# Pairing a Minibinder with a DUF4189 Domain

How does a small protein grip a site made of exposed backbone, glycines, prolines and scattered hydrophobic and charged side chains? Polar groups that give up water need new partners, while nonpolar surfaces need a close fit. That was the problem posed by a DUF4189 domain-containing protein from Gammaproteobacteria.

The target: MLFLGLPPVAGAEGRCPPGQYPIGGQGVGGCAPIPGGDAGSGQTGPIQTGRWNKTWGAIAMASNGDVGVSVGKVRKADASNEALANCSQHGASDCKVTQTYKNQCVALVSPRTSAFGGSTFGRAESVSAATSLAMGLCTKRGSEGCKVIYSACSEPEFQSF

The starting 63-residue minibinder: QLTLDEIVELGREFLKREGKYNPDEVRITAEPVEDAQGRPWALIIFFEIETETWDVYLWRLPQ

Folding the sequences together gives this model.
């Protein structure tokens, strides 16, 4: 049973070992060192130790059903280019990016046949919510054999300074 | 010893001095932490609403 009804305290989920500070964010946990004693000597104001950056993911698809994906890229162009490369790695020549998403989750659902349309997408704050959206679109339009073929979340990335 | 509210107010004053952020577009959170020598620090996070980024700061507090 998953304990989903009690979110973590805003910020980190708990204390880090002495000498470290929490750097946990949405879906990411961890600790980082506090600048050591001598390094902190003479400091009179706040020092910036890092920044959380949102990251991009992408989905590329070809007409033959090949799919390429990417996740966790700081730049949107890098996410798109990796998805395209992954889509074409088995010889497809018509790959195109069908979705880009930032700091959220995605689900890709495909029907058994495309008689009532092709793949559907959902984007949400969780895989289960994204899946429900994509599945609902697929089944509502009358498609049969709707199946999740990909889901992921593009998590934020910590940049240390 | 500073309270969490006092630490947040120090962060707000820092924002005013720096001019780096629009105070109406930033949320501030703070919590106390200790370094390896037991010295107190504030962990201050500025969440900038428009860019949806978290800038992370440490501030060594007087003992």
């Amino acid at each position: 049973m998953l304990f989903l009804g009690l979110p973590p305290v805003a910020g980190a989920e708990g204390r880090c070992p002495p000498g470290q500070y929490p750097i946990g964010g949405q879906g990411v946990g961890g600790c980082a060192p506090i600048p050591g004693g001598d390094a902190g000597s003479g400091q009179t104001g706040p020092i910036q130790t890092g920044r959380w950056n949102k990251t991009w993911g992408a989905i590329a698809m070809a007409s033959n059903g090949d799919v390429g994906v990417s996740v966790g890229k700081v730049r949107k162009a890098d996410a798109s280019n990796e998805a395209l490369a992954n889509c074409s790695q088995h010889g497809a020549s018509d790959c195109k990016v069908t979705q880009t998403y930032k700091n959220q989750c995605v689900a890709l659902v495909s029907p058994r046949t495309s008689a009532f349309g092709g793949s559907t997408f959902g984007r949400a704050e969780s895989v289960s919510a994204a899946t429900s959206l994509a599945m609902g679109l697929c089944t509502k339009r009358g498609s049969e054999g709707c199946k999740v073929i990909y889901s992921a979340c593009s998590e934020p990335e910590f940049q240390s300074f | 010893q500073l309270t969490l509210d006092e630490i947040v107010e120090l962060g707000r004053e820092f924002l005013k001095r720096e001019g780096k952020y629009n105070p109406d577009e930033v949320r501030i959170t703070a919590e106390p932490v200790e370094d390896a020598q037991g010295r107190p620090w504030a962990l201050i996070i500025f969440f900038e609403i428009e860019t949806e980024t978290w800038d992370v700061y440490l501030w060594r507090l007087p003992q």

Every structure and every verdict on binding here was computed, and none was measured. Each round made swaps in the parent sequence, the best binder up to that point.

## Round 1

Binder arginine 39 went to phenylalanine, and aspartate 55 to leucine. Arg39, on the second strand, had hydrogen-bonded to the backbone of target Gly37. Asp55, on the third, had a hydrogen bond to target Gln48 and a salt bridge to target Arg51.

The variant ranked worse and could not be placed reliably on the target. Neither new side chain could supply those polar bonds, a plausible cause.

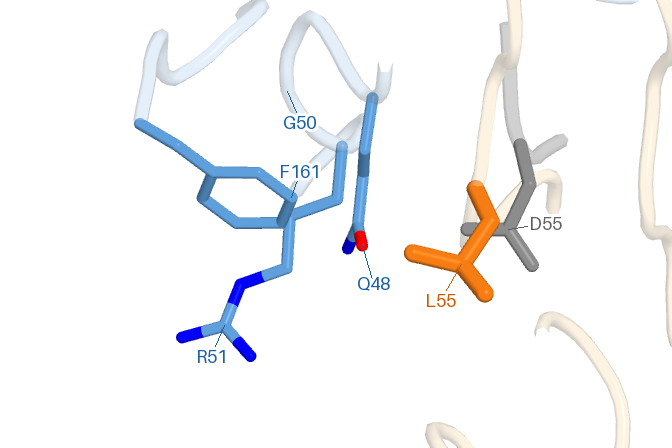
Aspartate 55 to leucine near target Gln48 and Arg51, with the old side chain gray, the new one orange and target residues blue. Throughout, dashed lines are the polar contacts of just the one model drawn; the text goes by what most predictions agree on, which may be fewer bonds.

## Round 2

Next came tryptophan 54 to tyrosine and arginine 60 to lysine. Trp54 had paired backbones with target Trp52 and rested against it, while Arg60 had hydrogen-bonded to the backbone of target Gly40.

These swaps were predicted to diminish binding. The complex became uncertain, suggesting that side-chain shape mattered at one position or both.

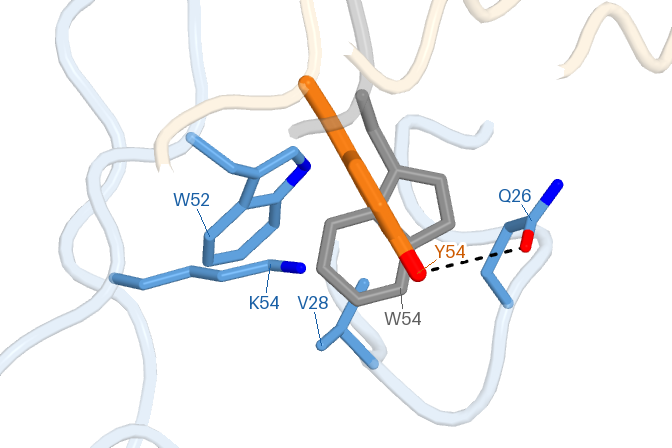
Tryptophan 54 to tyrosine near target Trp52 and Lys54.

## Round 3

This round changed tryptophan 41 to tyrosine, aspartate 55 to threonine and valine 56 to isoleucine. On the target, Trp41 had touched Ile34, and Asp55 had held Gln48 and Arg51. Val56 had paired with the backbone of target Thr49 and Gly50 and touched Phe158.

The combination ranked worse, with no dependable binding mode. Lost charge at 55 or crowding at 56 may have contributed.

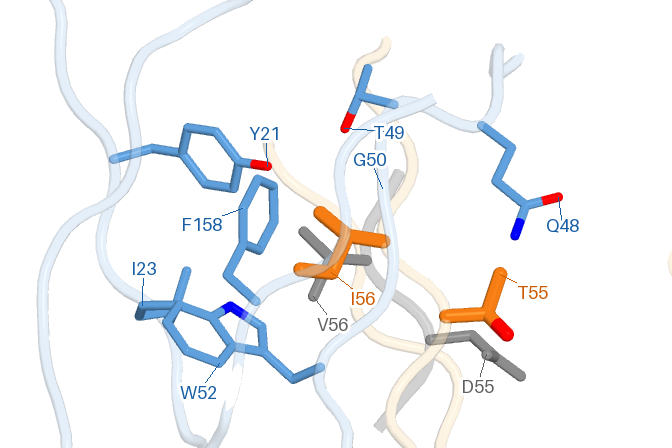
Valine 56 to isoleucine and aspartate 55 to threonine near target Gln48, Gly50 and Phe158.

## Round 4

The swaps were glutamate 34 to leucine, leucine 43 to histidine and leucine 58 to tyrosine. Glu34 had paired backbones with target Gly19. Leu43 had covered target Tyr21 and Pro22, and Leu58 had nestled against target Tyr21, Ile34 and Thr49.

The set was predicted to be deleterious, and its contacts were unresolved. More polar rings may have suited this largely hydrophobic patch poorly.

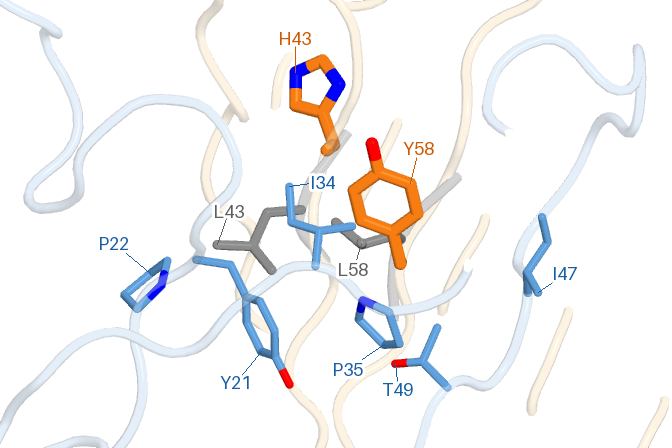
Leucine 58 to tyrosine and leucine 43 to histidine near target Tyr21, Pro22 and Ile34.

## Round 5

Phenylalanine 14 went to tryptophan, and phenylalanine 47 to tyrosine. From the binder's helix, Phe14 had leaned on target Pro46, whereas Phe47, on the second strand, had no lasting target contact.

This pair ranked better and became the parent sequence. Trp14 still met Pro46, and Tyr47 gained no steady partner. A broader ring may have covered the proline more fully, though neither swap was tested alone.

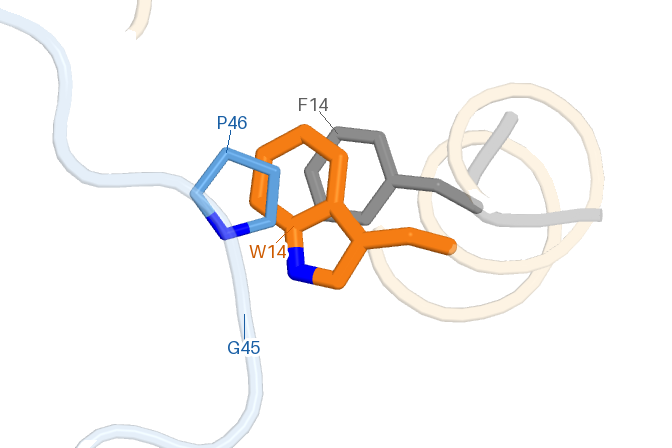
Phenylalanine 14 to tryptophan near target Gly45 and Pro46.

## Round 6

Along the third strand, tryptophan 54 went to valine, tyrosine 57 to leucine and arginine 60 to asparagine. Trp54 had touched target Trp52 and Pro156, Tyr57 had lain across target Pro46, Ile47 and Gln48, and Arg60 had met target Gly40.

Predicted binding fell sharply, and no clear interface emerged. Removing two aromatic rings probably sacrificed much packing surface.

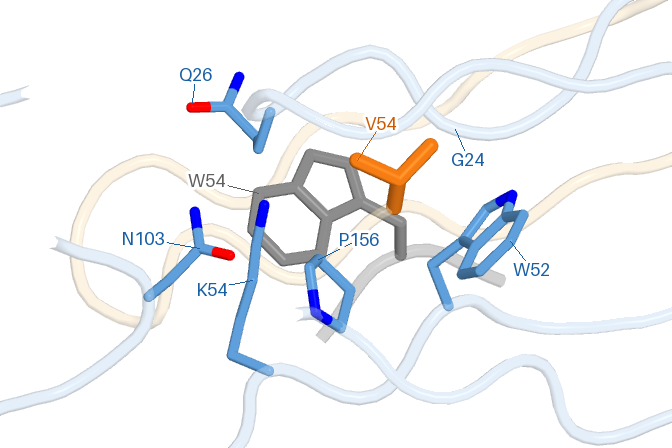
Tryptophan 54 to valine near target Trp52, Lys54 and Pro156.

## Round 7

Here the swaps were glutamate 52 to histidine, tryptophan 59 to asparagine and arginine 60 to histidine. Glu52 had formed a salt bridge with target Lys54, Trp59 had covered target Gly45 and Pro46, and Arg60 had touched target Gly40.

The design ranked far worse, its placement unsettled. Both ends of the strand may have loosened together.

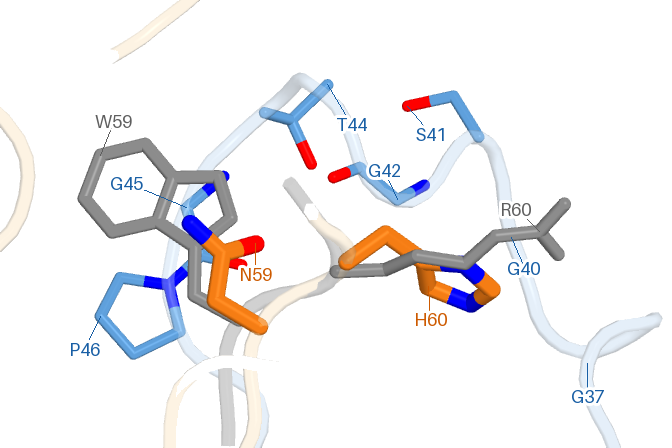
Tryptophan 59 to asparagine and arginine 60 to histidine near target Gly40, Gly45 and Pro46.

## Round 8

A single swap took leucine 58 to proline. Besides its hydrophobic packing, Leu58 had paired backbones with target Ile47.

This was predicted to be strongly deleterious, and it yielded no trustworthy complex. Proline lacks an amide hydrogen and constrains the backbone, so it likely disrupted strand pairing as well as packing.

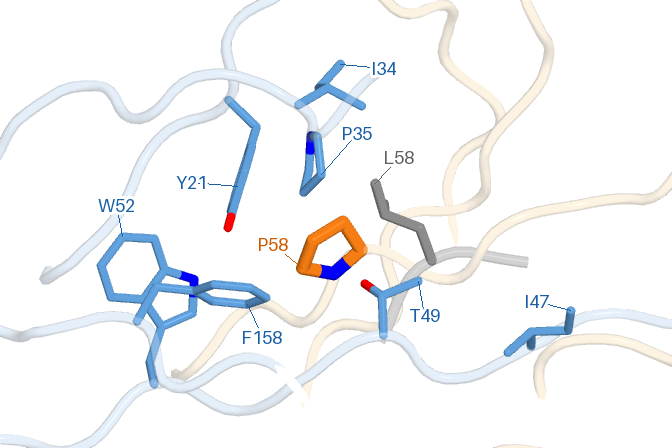
Leucine 58 to proline near target Tyr21, Ile34 and Ile47.

## Round 9

Two acids traded lengths: glutamate 52 to aspartate and aspartate 55 to glutamate. Their salt-bridge partners had been target Lys54 and Arg51, respectively.

The exchange was predicted to boost binding and was carried forward. Asp52 now bridged both target Lys54 and Lys102. Glu55 kept the bonds to target Gln48 and Arg51 and packed against that arginine, as did binder Thr53, although Arg60 stopped packing against target Gly40. Together, the acids seemed better placed for this basic patch.

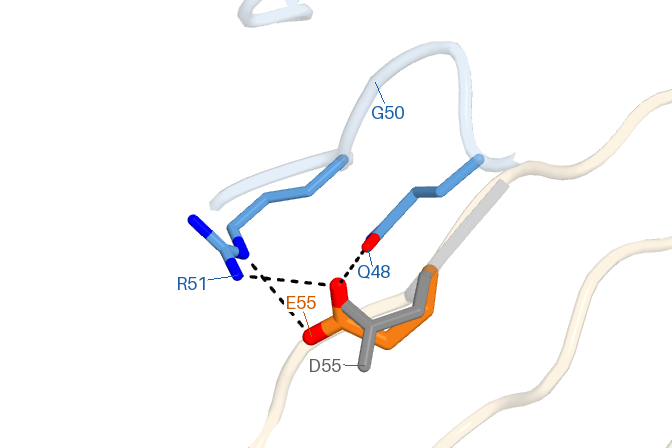
Aspartate 55 to glutamate near target Gln48 and Arg51.

## Round 10

Glutamate 34 went to arginine, tryptophan 41 to tyrosine and arginine 60 to methionine. Their respective target partners had been the Gly19 backbone, Ile34 and, in this parent sequence, the Ala39 backbone.

The result ranked far worse. Arg34 and Tyr41 kept those contacts, but Met60 only grazed target Gly40. Its lost hydrogen bond may have mattered, although the contacts hardly explained so large a drop.

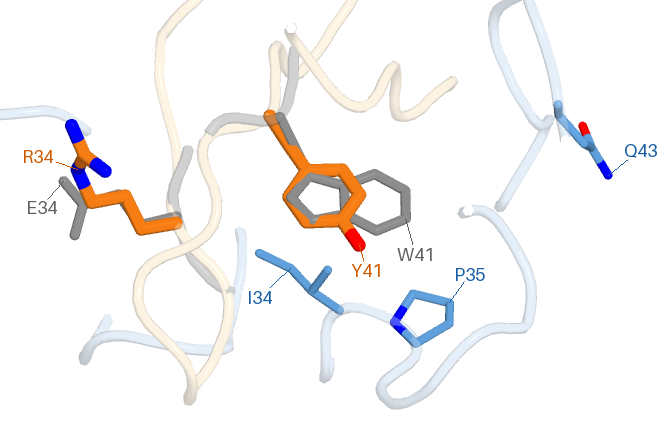
Glutamate 34 to arginine and tryptophan 41 to tyrosine near target Ile34, Pro35 and Gln43.

## Round 11

This round combined tryptophan 14 to methionine with aspartate 52 to alanine. Trp14 had rested on target Pro46, and Asp52 had engaged target Lys54 and Lys102.

The pair was predicted to diminish binding greatly, leaving the interface undefined. Losing the ring, the charge or both could have been responsible.

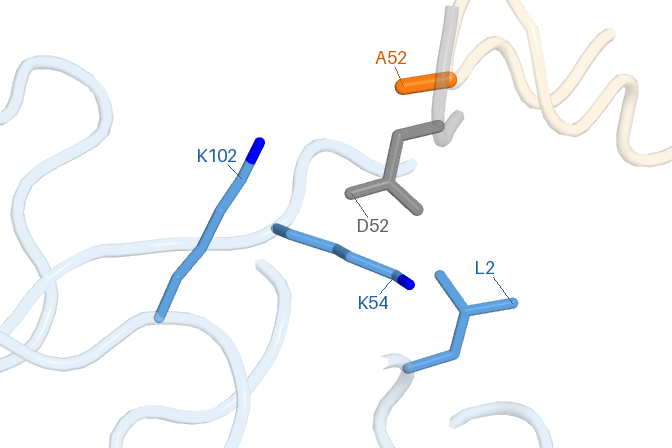
Aspartate 52 to alanine near target Lys54 and Lys102, with the variant laid onto the earlier design's pose.

## Round 12

Valine 56 went to arginine. The valine had sat midway along the paired strand, against target Gly50 and Phe158.

On its own, this swap ranked far worse and gave no reliable placement. A long, charged side chain probably fitted badly where a compact, strand-favoring one had packed.

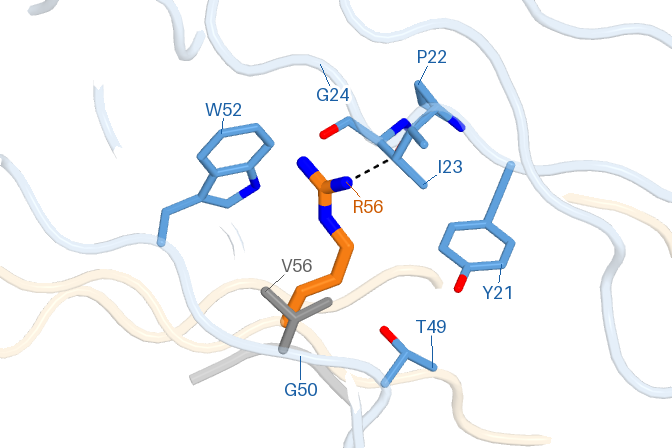
Valine 56 to arginine near target Tyr21, Gly50 and Trp52.

## Round 13

Changing tyrosine 57 to phenylalanine removed the hydroxyl from a ring lying across target Pro46, Ile47 and Gln48.

The swap was predicted to be neutral, so the parent sequence stayed. Phe57 kept the same partners, and binder Trp41 picked up target Ile47. The hydroxyl apparently contributed little.

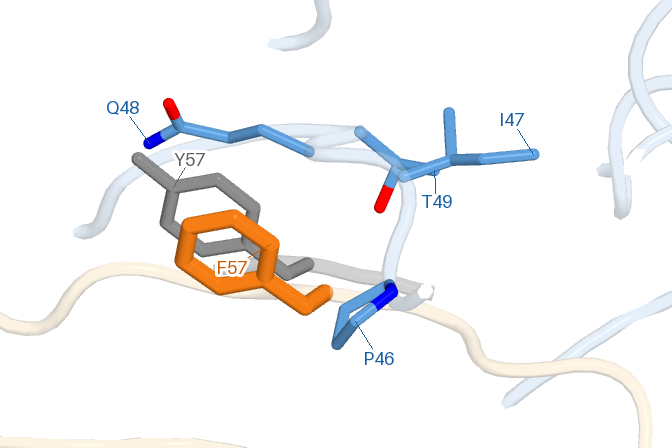
Tyrosine 57 to phenylalanine near target Pro46, Ile47 and Gln48.

## Round 14

The binder's own tyrosine 21 went to serine, tyrosine 57 to leucine and tryptophan 59 to leucine. The first, in a loop, had just brushed target Gln48, while the other two had together covered target Gly45 through Gln48.

Binding was predicted to suffer heavily, and no convincing complex appeared. Leucines may have been poor substitutes for flat rings around target Pro46.

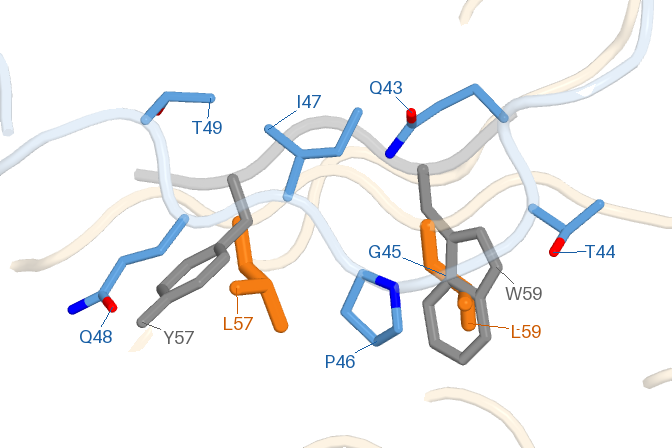
Tyrosine 57 to leucine and tryptophan 59 to leucine near target Gly45, Pro46 and Gln48.

## Round 15

Next were glutamate 31 to serine, aspartate 35 to tyrosine and tyrosine 57 to arginine. On the first strand, Glu31 had skimmed target Pro22 and Asp35 had touched target Ile34. Tyr57 had spanned target Pro46 through Gln48.

This variant ranked far worse, with its contacts uncertain. Losing the ring at 57 was again a suspect, but that loss was never tested alone.

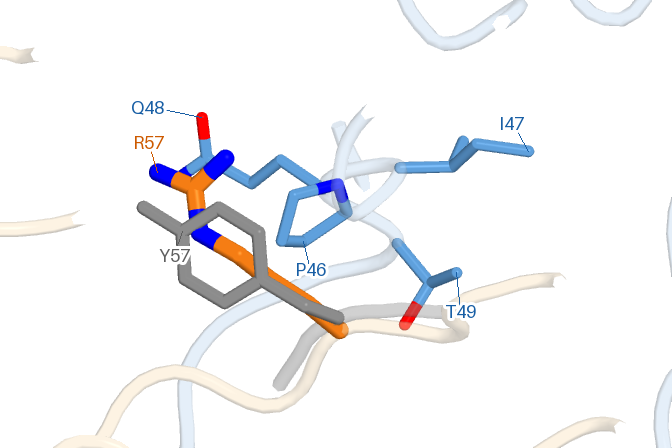
Tyrosine 57 to arginine near target Pro46, Ile47 and Gln48.

## Round 16

Leucine 4 went to proline, glutamate 34 to valine and tyrosine 57 to phenylalanine. Leu4, early in the helix, had no steady target partner. Glu34 had bonded to the backbone of target Gly19, and Tyr57 had covered target Pro46 through Gln48.

The trio was predicted to be beneficial and became the parent sequence. Contacts at all three positions were unchanged. Since Phe57 alone had been neutral, the gain may have come from valine's preference for strands or proline's fit near a helix start.

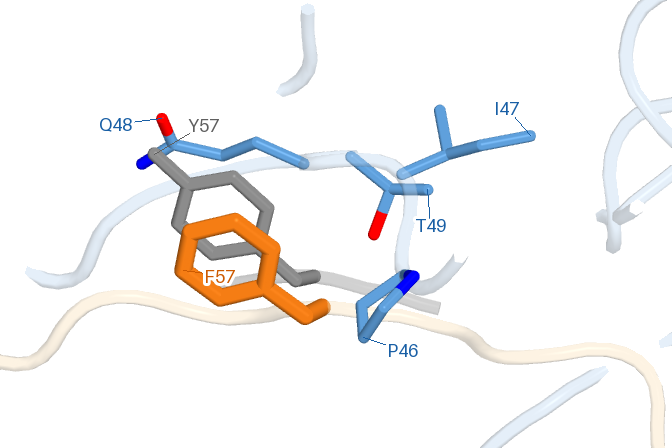
Tyrosine 57 to phenylalanine beside target Pro46 through Thr49.

## Round 17

Binder glutamate 48 went to isoleucine, at a second-strand position with no persistent target contact.

The design ranked better, and the swap was kept. Ile48 made no steady contact either, so the interface offered no explanation. Isoleucine may have stabilized the binder's own sheet.

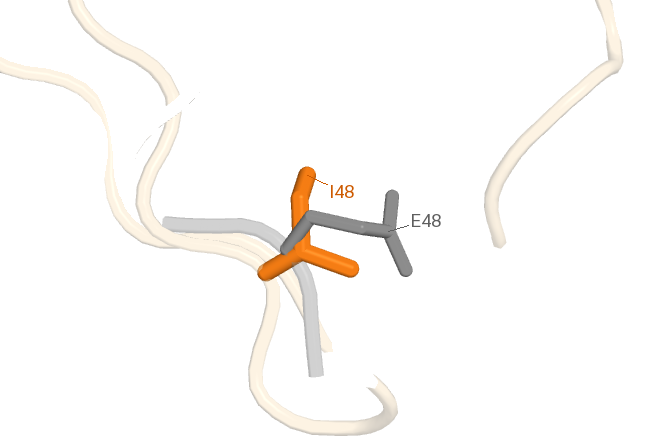
Glutamate 48 to isoleucine, with no target residue close enough to be drawn.

## What this target wants

The best design came from round 17: QLTPDEIVELGREWLKREGKYNPDEVRITAEPVVDAQGRPWALIIFYIIETDTWEVFLWRLPQ

It carried Pro4, Trp14, Val34, Tyr47, Ile48, Asp52, Glu55 and Phe57, ranked far better than the start, and had a confidently predicted interface.

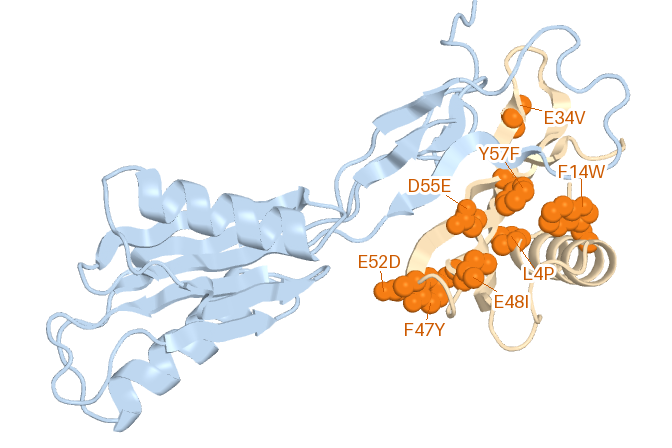
The whole final complex, with the target pale blue, the binder pale orange and side chains that differ from the start as orange spheres.

The predictions favored a binder strand whose residues 54, 56 and 58 paired with the target backbone from Ile47 to Trp52, with tryptophan at 54, compact valine at 56 and leucine at 58. Binder Trp41 and Leu43 extended the packing over target Ile34, Tyr21 and Pro22. Aromatic rings at binder positions 14, 57 and 59 surrounded target Pro46, while aspartate at 52 and glutamate at 55 met target Lys54, Lys102 and Arg51.

The clearest things to avoid were proline at binder position 58 and arginine at 56. Designs that shrank the interface rings, neutralized the acids at 52 or 55, or replaced Arg60 also ranked worse, though always with other swaps present. Beyond the interface, the predictions favored strand-friendly isoleucine at 48, suggesting that the fold behind the contacts mattered too.